The target is an REase AHJR-like domain-containing protein from Actinomycetes: MADALEVVRDRKNRALETEVAQTLRAAGYVVVERIREQDPQRLGVPSLQTEIDVVAGRGADSAIWLIEVKDPADVHVTPEIRRHLDGFYVDRRKPCYATQLQRKLDDLAPYADKVAATLGLPTSAQPRVVKAIFVTRAPVPAGFVGGPFQFHTLRDLVAALDGANP

The starting design is a 63-residue minibinder: MSAAEEEREFLEFFLRAFERAQRRYERAKGRKPSVEAVLRLFRRRFGSPEGFRAEFRRERRAR

The site combines a helical stretch of the target (Thr78, Ile81, Arg82, Leu85), the loop before it (Asp74 to Val77), and a largely hydrophobic patch from Pro139 to Val145. Binder helix 1 spans these regions, helix 2 meets the loop and the patch, and helix 3 reaches the target's Phe144. Below, residues numbered up to 63 are the binder's, and higher numbers are the target's.

Every structure and outcome here comes from computation, not from an assay. Each trial alters the current lead, the best design so far, which at first is the starting design.

Trial 1 makes two changes in helix 1, Glu12Thr and Phe14Met. Glu12 forms a salt bridge with the target's Arg82, and Phe14 nestles among Leu85, Pro141, Phe144 and Val145. Against the current lead, predicted binding is far weaker. The variant cannot be placed reliably on the target. Losing the charge pair, the aromatic ring or both could be responsible.

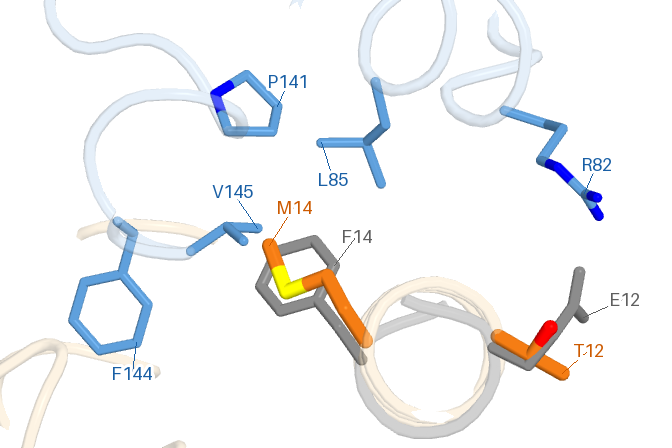
Phe14Met and Glu12Thr near Arg82, Leu85 and Phe144, with old side chains gray, new ones orange and target residues blue. The close-ups each come from a single predicted structure, whose polar contacts are dashed; some don't hold up in repeat predictions, and the text doesn't count them.

Trial 2 combines Arg8Ala in helix 1 with Arg53Ala in helix 3. Arg8 has no lasting contact, and Arg53 grazes the target's Val145. The predicted outcome is a loss. Neither alanine holds a contact, and so small a difference at the interface does not explain the result.

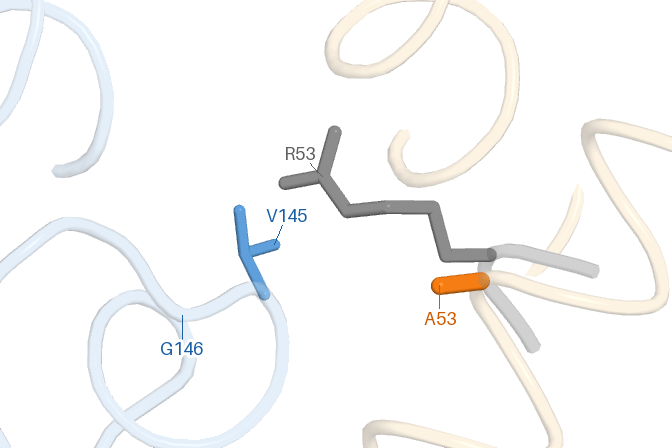
Arg53Ala beside the target's Val145 and Gly146.

Trial 3 pairs Glu19Lys in helix 1 with Phe52Trp in helix 3. Glu19 hydrogen-bonds to the target's Thr78, and Phe52 rests against Phe144. Together the changes loosen modelled binding. Lys19 only brushes Thr78, Trp52 still meets Phe144, and the binder's Val35 loses Val140. Lysine cannot accept a hydrogen bond, which may matter, though the bulkier ring could also be at fault.

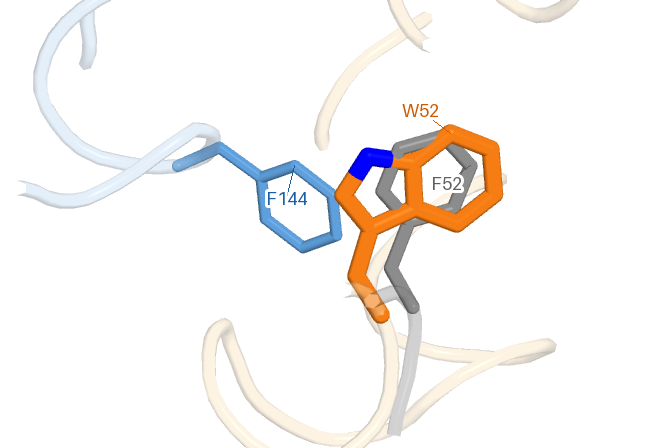
Phe52Trp beside the target's Phe144.

Trial 4 brings Glu19Leu and, in helix 3, Pro49Leu. Glu19 is the partner of the target's Thr78, and Pro49 lies against Phe144. Our model suggests that the pair severely hinders recognition. No dependable complex emerges. Leucine can supply neither a side-chain hydrogen bond nor proline's compact, rigid ring, and either loss might count.

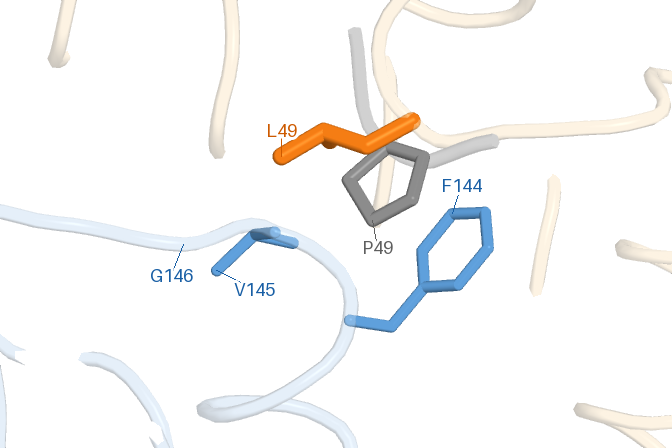
Pro49Leu near the target's Phe144, Val145 and Gly146.

Trial 5 makes Arg53Gln alone, where the arginine skims the target's Val145. When you put this into the binder, predicted affinity falls. Gln53 hydrogen-bonds to the Val145 backbone, while the binder's Leu15 gains Thr78 and loses Leu85. Arginine's length or charge may be useful here, and a new hydrogen bond does not guarantee a better interface.

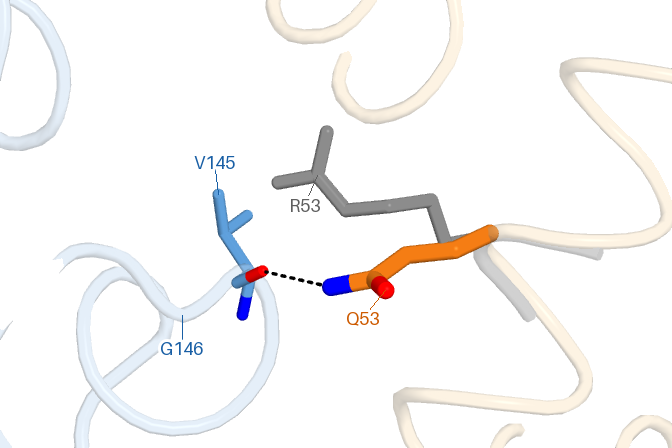
Arg53Gln beside the target's Val145 and Gly146.

Trial 6 combines Phe10Asn in helix 1 with Arg53Glu. Phe10 leans on the target's Val145, which Arg53 just reaches. Introduced into the current lead, they produce a loss in computed binding. Asn10 hydrogen-bonds to the Val145 backbone, but Glu53 holds no contact, Gln22 loses its bond to the His76 backbone, and Val35 loses Val140. This fits a preference for arginine at 53, though removing Phe10's ring may also cost something.

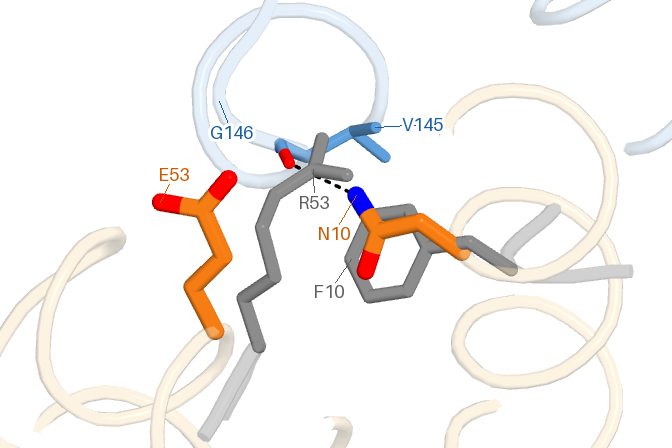
Phe10Asn and Arg53Glu near the target's Val145 and Gly146.

Trial 7 is Glu19Gln, at the hydrogen bond to the target's Thr78. Compared with the current lead, predicted binding is about equivalent, and the change is not kept. Gln19 retains the bond and also lies against Thr78. With the lysine and leucine variants in mind, we can infer that accepting a hydrogen bond matters more here than carrying negative charge.

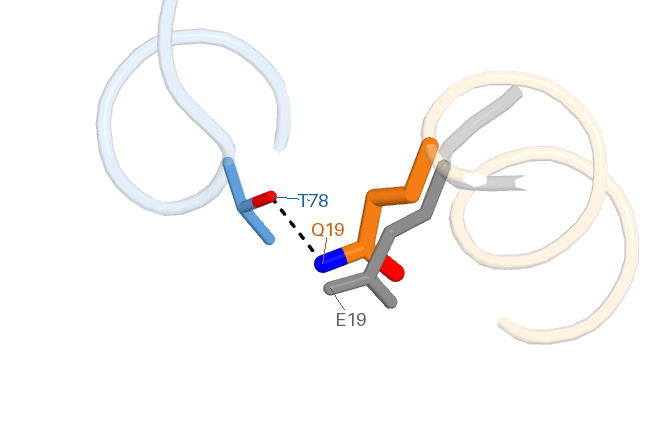
Glu19Gln beside the target's Thr78.

Trial 8 makes Glu12Pro and Phe14Glu, replacing the partner of the target's Arg82 and the ring among Leu85, Pro141, Phe144 and Val145. The predicted outcome is a large loss. The model finds no convincing arrangement of the two proteins. Proline tends to break a helix, and glutamate is costly to bury among hydrophobic groups, so either could suffice.

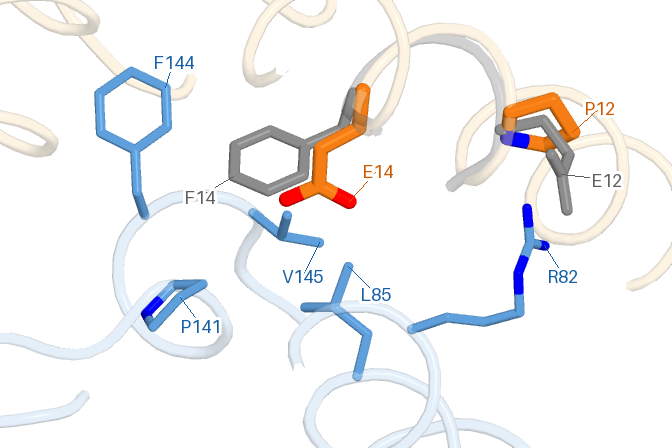
Phe14Glu and Glu12Pro, laid onto the earlier design's pose, near the target's Arg82, Leu85 and Phe144.

Trial 9 is Phe42Leu in helix 2, where the ring meets the target's Phe144. The change tightens modelled binding, and this variant becomes the current lead. Leu42 keeps the same partner. Several binder side chains surround Phe144, so a smaller hydrophobic one may fit among them more comfortably.

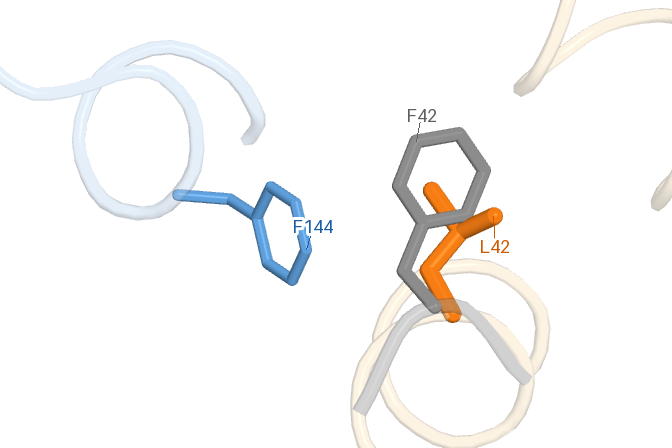
Phe42Leu beside the target's Phe144.

Trial 10 is Pro33Gln, in the loop before helix 2, where the proline lightly touches the target's His76. Our model suggests that this greatly hinders recognition. Gln33 makes no lasting contact. So faint a touch hardly explains the drop; more plausibly, proline stiffens the loop and positions helix 2.

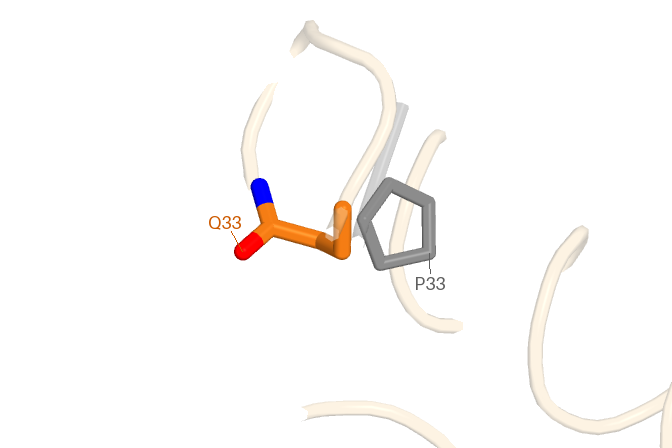
Pro33Gln, with no target residue close enough to be drawn.

Trial 11 is Ser34Thr in the same loop, where the serine grazes the target's Asp74. When you make this change, predicted affinity holds, and the current lead stays. Thr34 grazes Asp74 too. The hydroxyl survives, and the extra methyl group apparently finds little to do.

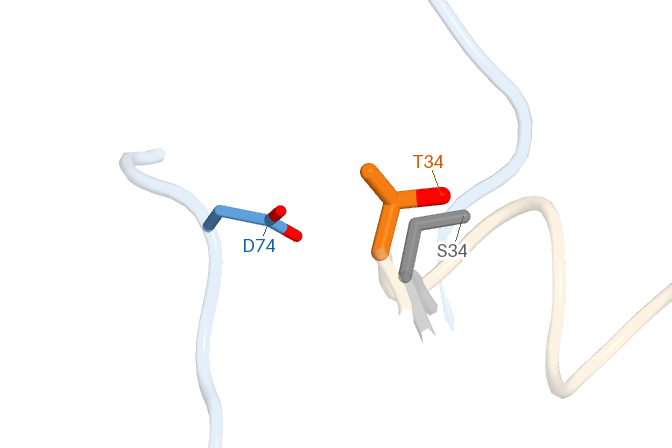
Ser34Thr beside the target's Asp74.

Trial 12 combines Leu15Ile and Phe18Tyr in helix 1. Leu15 lies against the target's Ile81, Arg82 and Leu85, and Phe18 against Ile81. Together they produce a gain in computed binding, and both are carried forward. Ile15 keeps Arg82 and Leu85, while Tyr18 keeps Ile81. Elsewhere, Glu19 settles against Thr78 and Val35 leaves Val75. These conservative changes may adjust how the helix sits, but we cannot credit either alone.

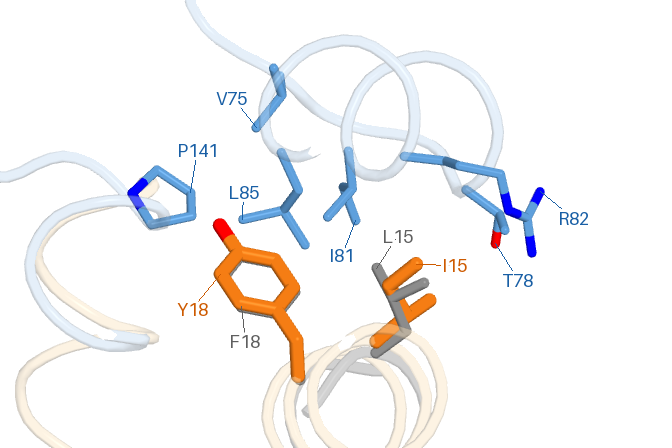
Leu15Ile and Phe18Tyr near the target's Val75, Ile81, Arg82 and Leu85.

Trial 13 makes Leu42Gln and Arg43Lys in helix 2. Leu42 presses on the target's Phe144, and Arg43 just reaches it. Against the current lead, predicted binding is weaker. Both new residues keep those contacts, while Tyr18 adds Pro141 and Val35 adds Asp74. A polar amide probably suits the ring less well than leucine does, although the lysine may contribute.

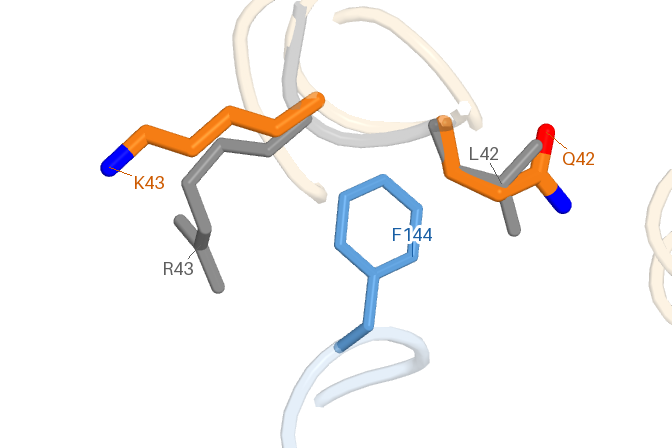
Leu42Gln and Arg43Lys beside the target's Phe144.

Trial 14 pairs Ile15Met with Leu39Lys. Ile15 touches the target's Arg82 and Leu85, and Leu39, in helix 2, covers Pro139, Val140, Pro141 and Phe144. The predicted outcome is a heavy loss. The binder has no trustworthy placement. A charge driven into the hydrophobic patch is the likelier cause, but methionine's part is not separated.

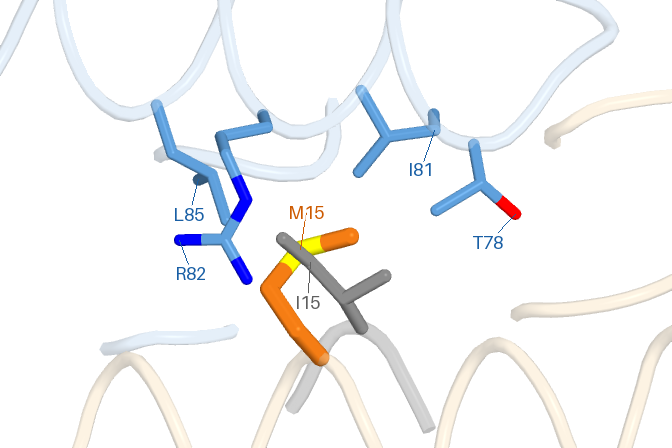
Ile15Met near the target's Thr78, Ile81, Arg82 and Leu85.

Trial 15 combines Arg8Gly with Val35Leu. Arg8 now brushes the target's Asp86, and Val35, early in helix 2, rests on Pro141. The pair greatly loosens modelled binding. Gly8 holds no contact, Leu35 reaches Val75 as well as Pro141, and Leu39 loses Phe144. The longer side chain may displace helix 2, or glycine may destabilize helix 1.

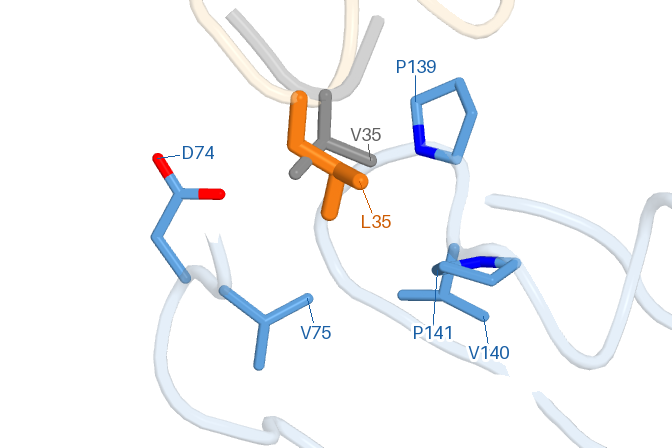
Val35Leu near the target's Asp74, Val75 and Pro141.

Trial 16 makes Val35Thr alone, again at the contact with the target's Pro141. Our model suggests that it enhances recognition, and it joins the current lead. Thr35 keeps Pro141, adds Asp74 and hydrogen-bonds to the Val75 backbone. Tyr18 now bonds to that backbone too, while Leu11 gains Leu85 and Ile15 regains Ile81. Threonine has nearly valine's shape, so it probably preserves the fit while offering a hydroxyl to the loop's backbone.

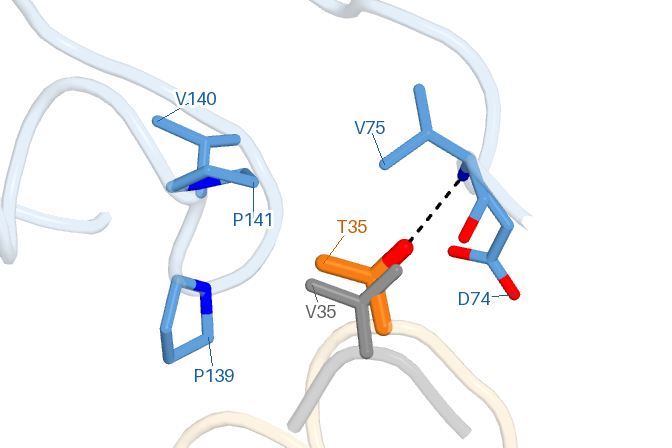
Val35Thr near the target's Asp74, Val75 and Pro141.

Trial 17 is Ala54Arg in helix 3, at a position with no regular target contact. With this change, predicted affinity stays about level, and the alanine is retained. Arg54 finds no partner either, presumably because it points away from the interface.

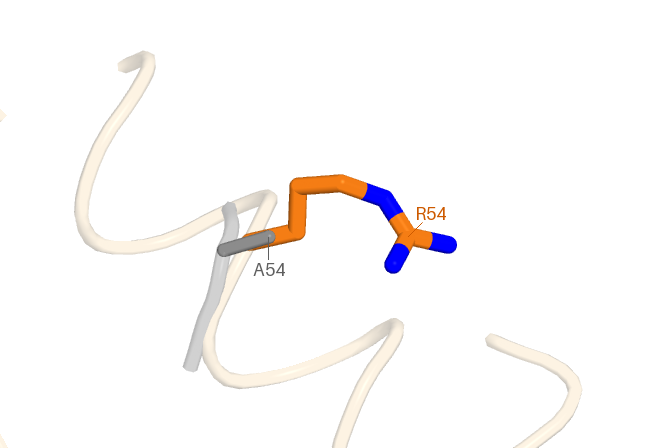
Ala54Arg, with no target residue near enough to appear.

Trial 18 pairs Glu36Arg in helix 2 with Phe52Gly. Glu36 lies against the target's Pro139, and Phe52 against Phe144. Introduced into the current lead, they produce a loss in computed binding. Arg36 only skims Ala138 and Pro139, and Gly52 holds no contact. Tyr18 trades Val75, hydrogen bond included, for Pro141; Leu11 moves from Leu85 to Tyr89; and Phe46 reaches Phe144. The interface seems to shift, perhaps around the missing ring, though the charge reversal could contribute.

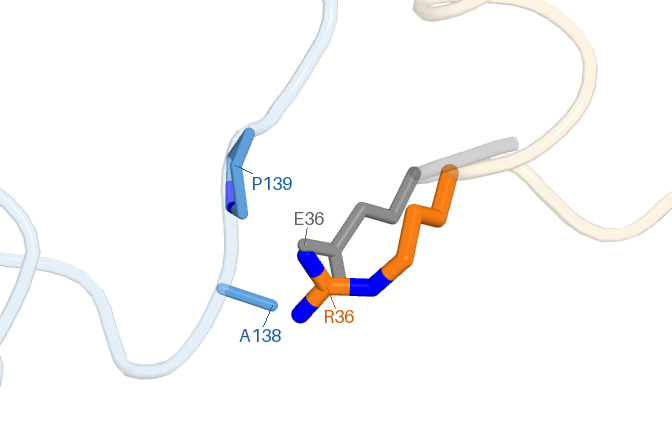
Glu36Arg beside the target's Ala138 and Pro139.

Trial 19 combines Leu11Arg in helix 1 with Leu41Ala in helix 2. Leu11 touches the target's Leu85, while Leu41 has no lasting contact. Against the current lead, predicted binding is stronger, and both changes are kept. Arg11 still meets Leu85, plausibly through its hydrocarbon stem, and Ala41 stays off the target. Arg53 gains a hydrogen bond to the Val145 backbone, and Arg8 no longer sits near the target's like-charged Arg92. These indirect effects may explain the gain, but cannot be assigned to either change.

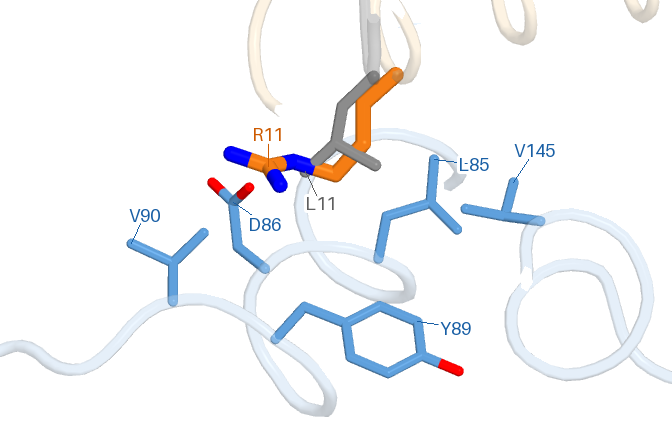
Leu11Arg near the target's Leu85, Asp86 and Tyr89.

That variant is the best overall, carrying Leu11Arg, Leu15Ile, Phe18Tyr, Val35Thr, Leu41Ala and Phe42Leu. Its interface is modelled with confidence, and its predicted binding is far better than that of the starting design.

Its sequence is: MSAAEEEREFREFFIRAYERAQRRYERAKGRKPSTEAVLRALRRRFGSPEGFRAEFRRERRAR

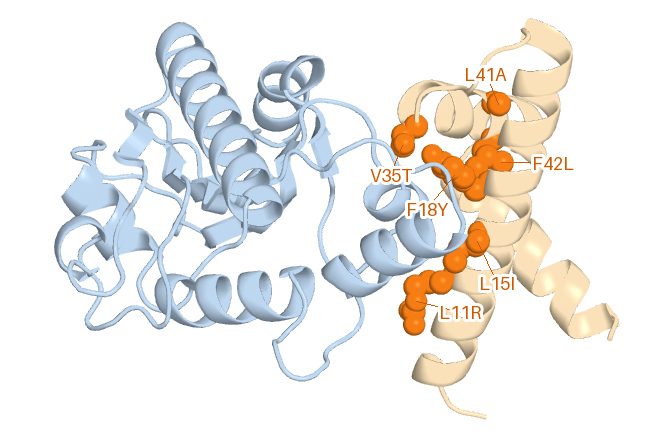
The final complex, with the target pale blue, the binder pale orange, and side chains that differ from the start as orange spheres.

For this target, the predictions favor hydrophobic cover over the patch from Pro139 to Val145, supplied by the binder's Phe10, Phe14, Leu39, Leu42, Pro49 and Phe52. At position 42, leucine is preferred to phenylalanine. Along the target's helix, they favor a branched hydrophobic residue at 15, Glu12 opposite Arg82, and a hydrogen-bond acceptor, glutamate or glutamine, at 19 opposite Thr78. Position 11 can be arginine and still touch Leu85.

At the target's loop, the predictions favor polar groups that reach the backbone: Tyr18 and the compact Thr35 for Val75, and Gln22 for His76. They also favor keeping Pro33 and Arg53, whose value exceeds what their faint early contacts suggest, while positions 34 and 54 tolerate the changes tried. Avoid charged or polar side chains in the hydrophobic cover, proline or glycine in mid-helix, and extra bulk at 35 or 52, remembering that these cautions come from paired changes and are therefore less certain.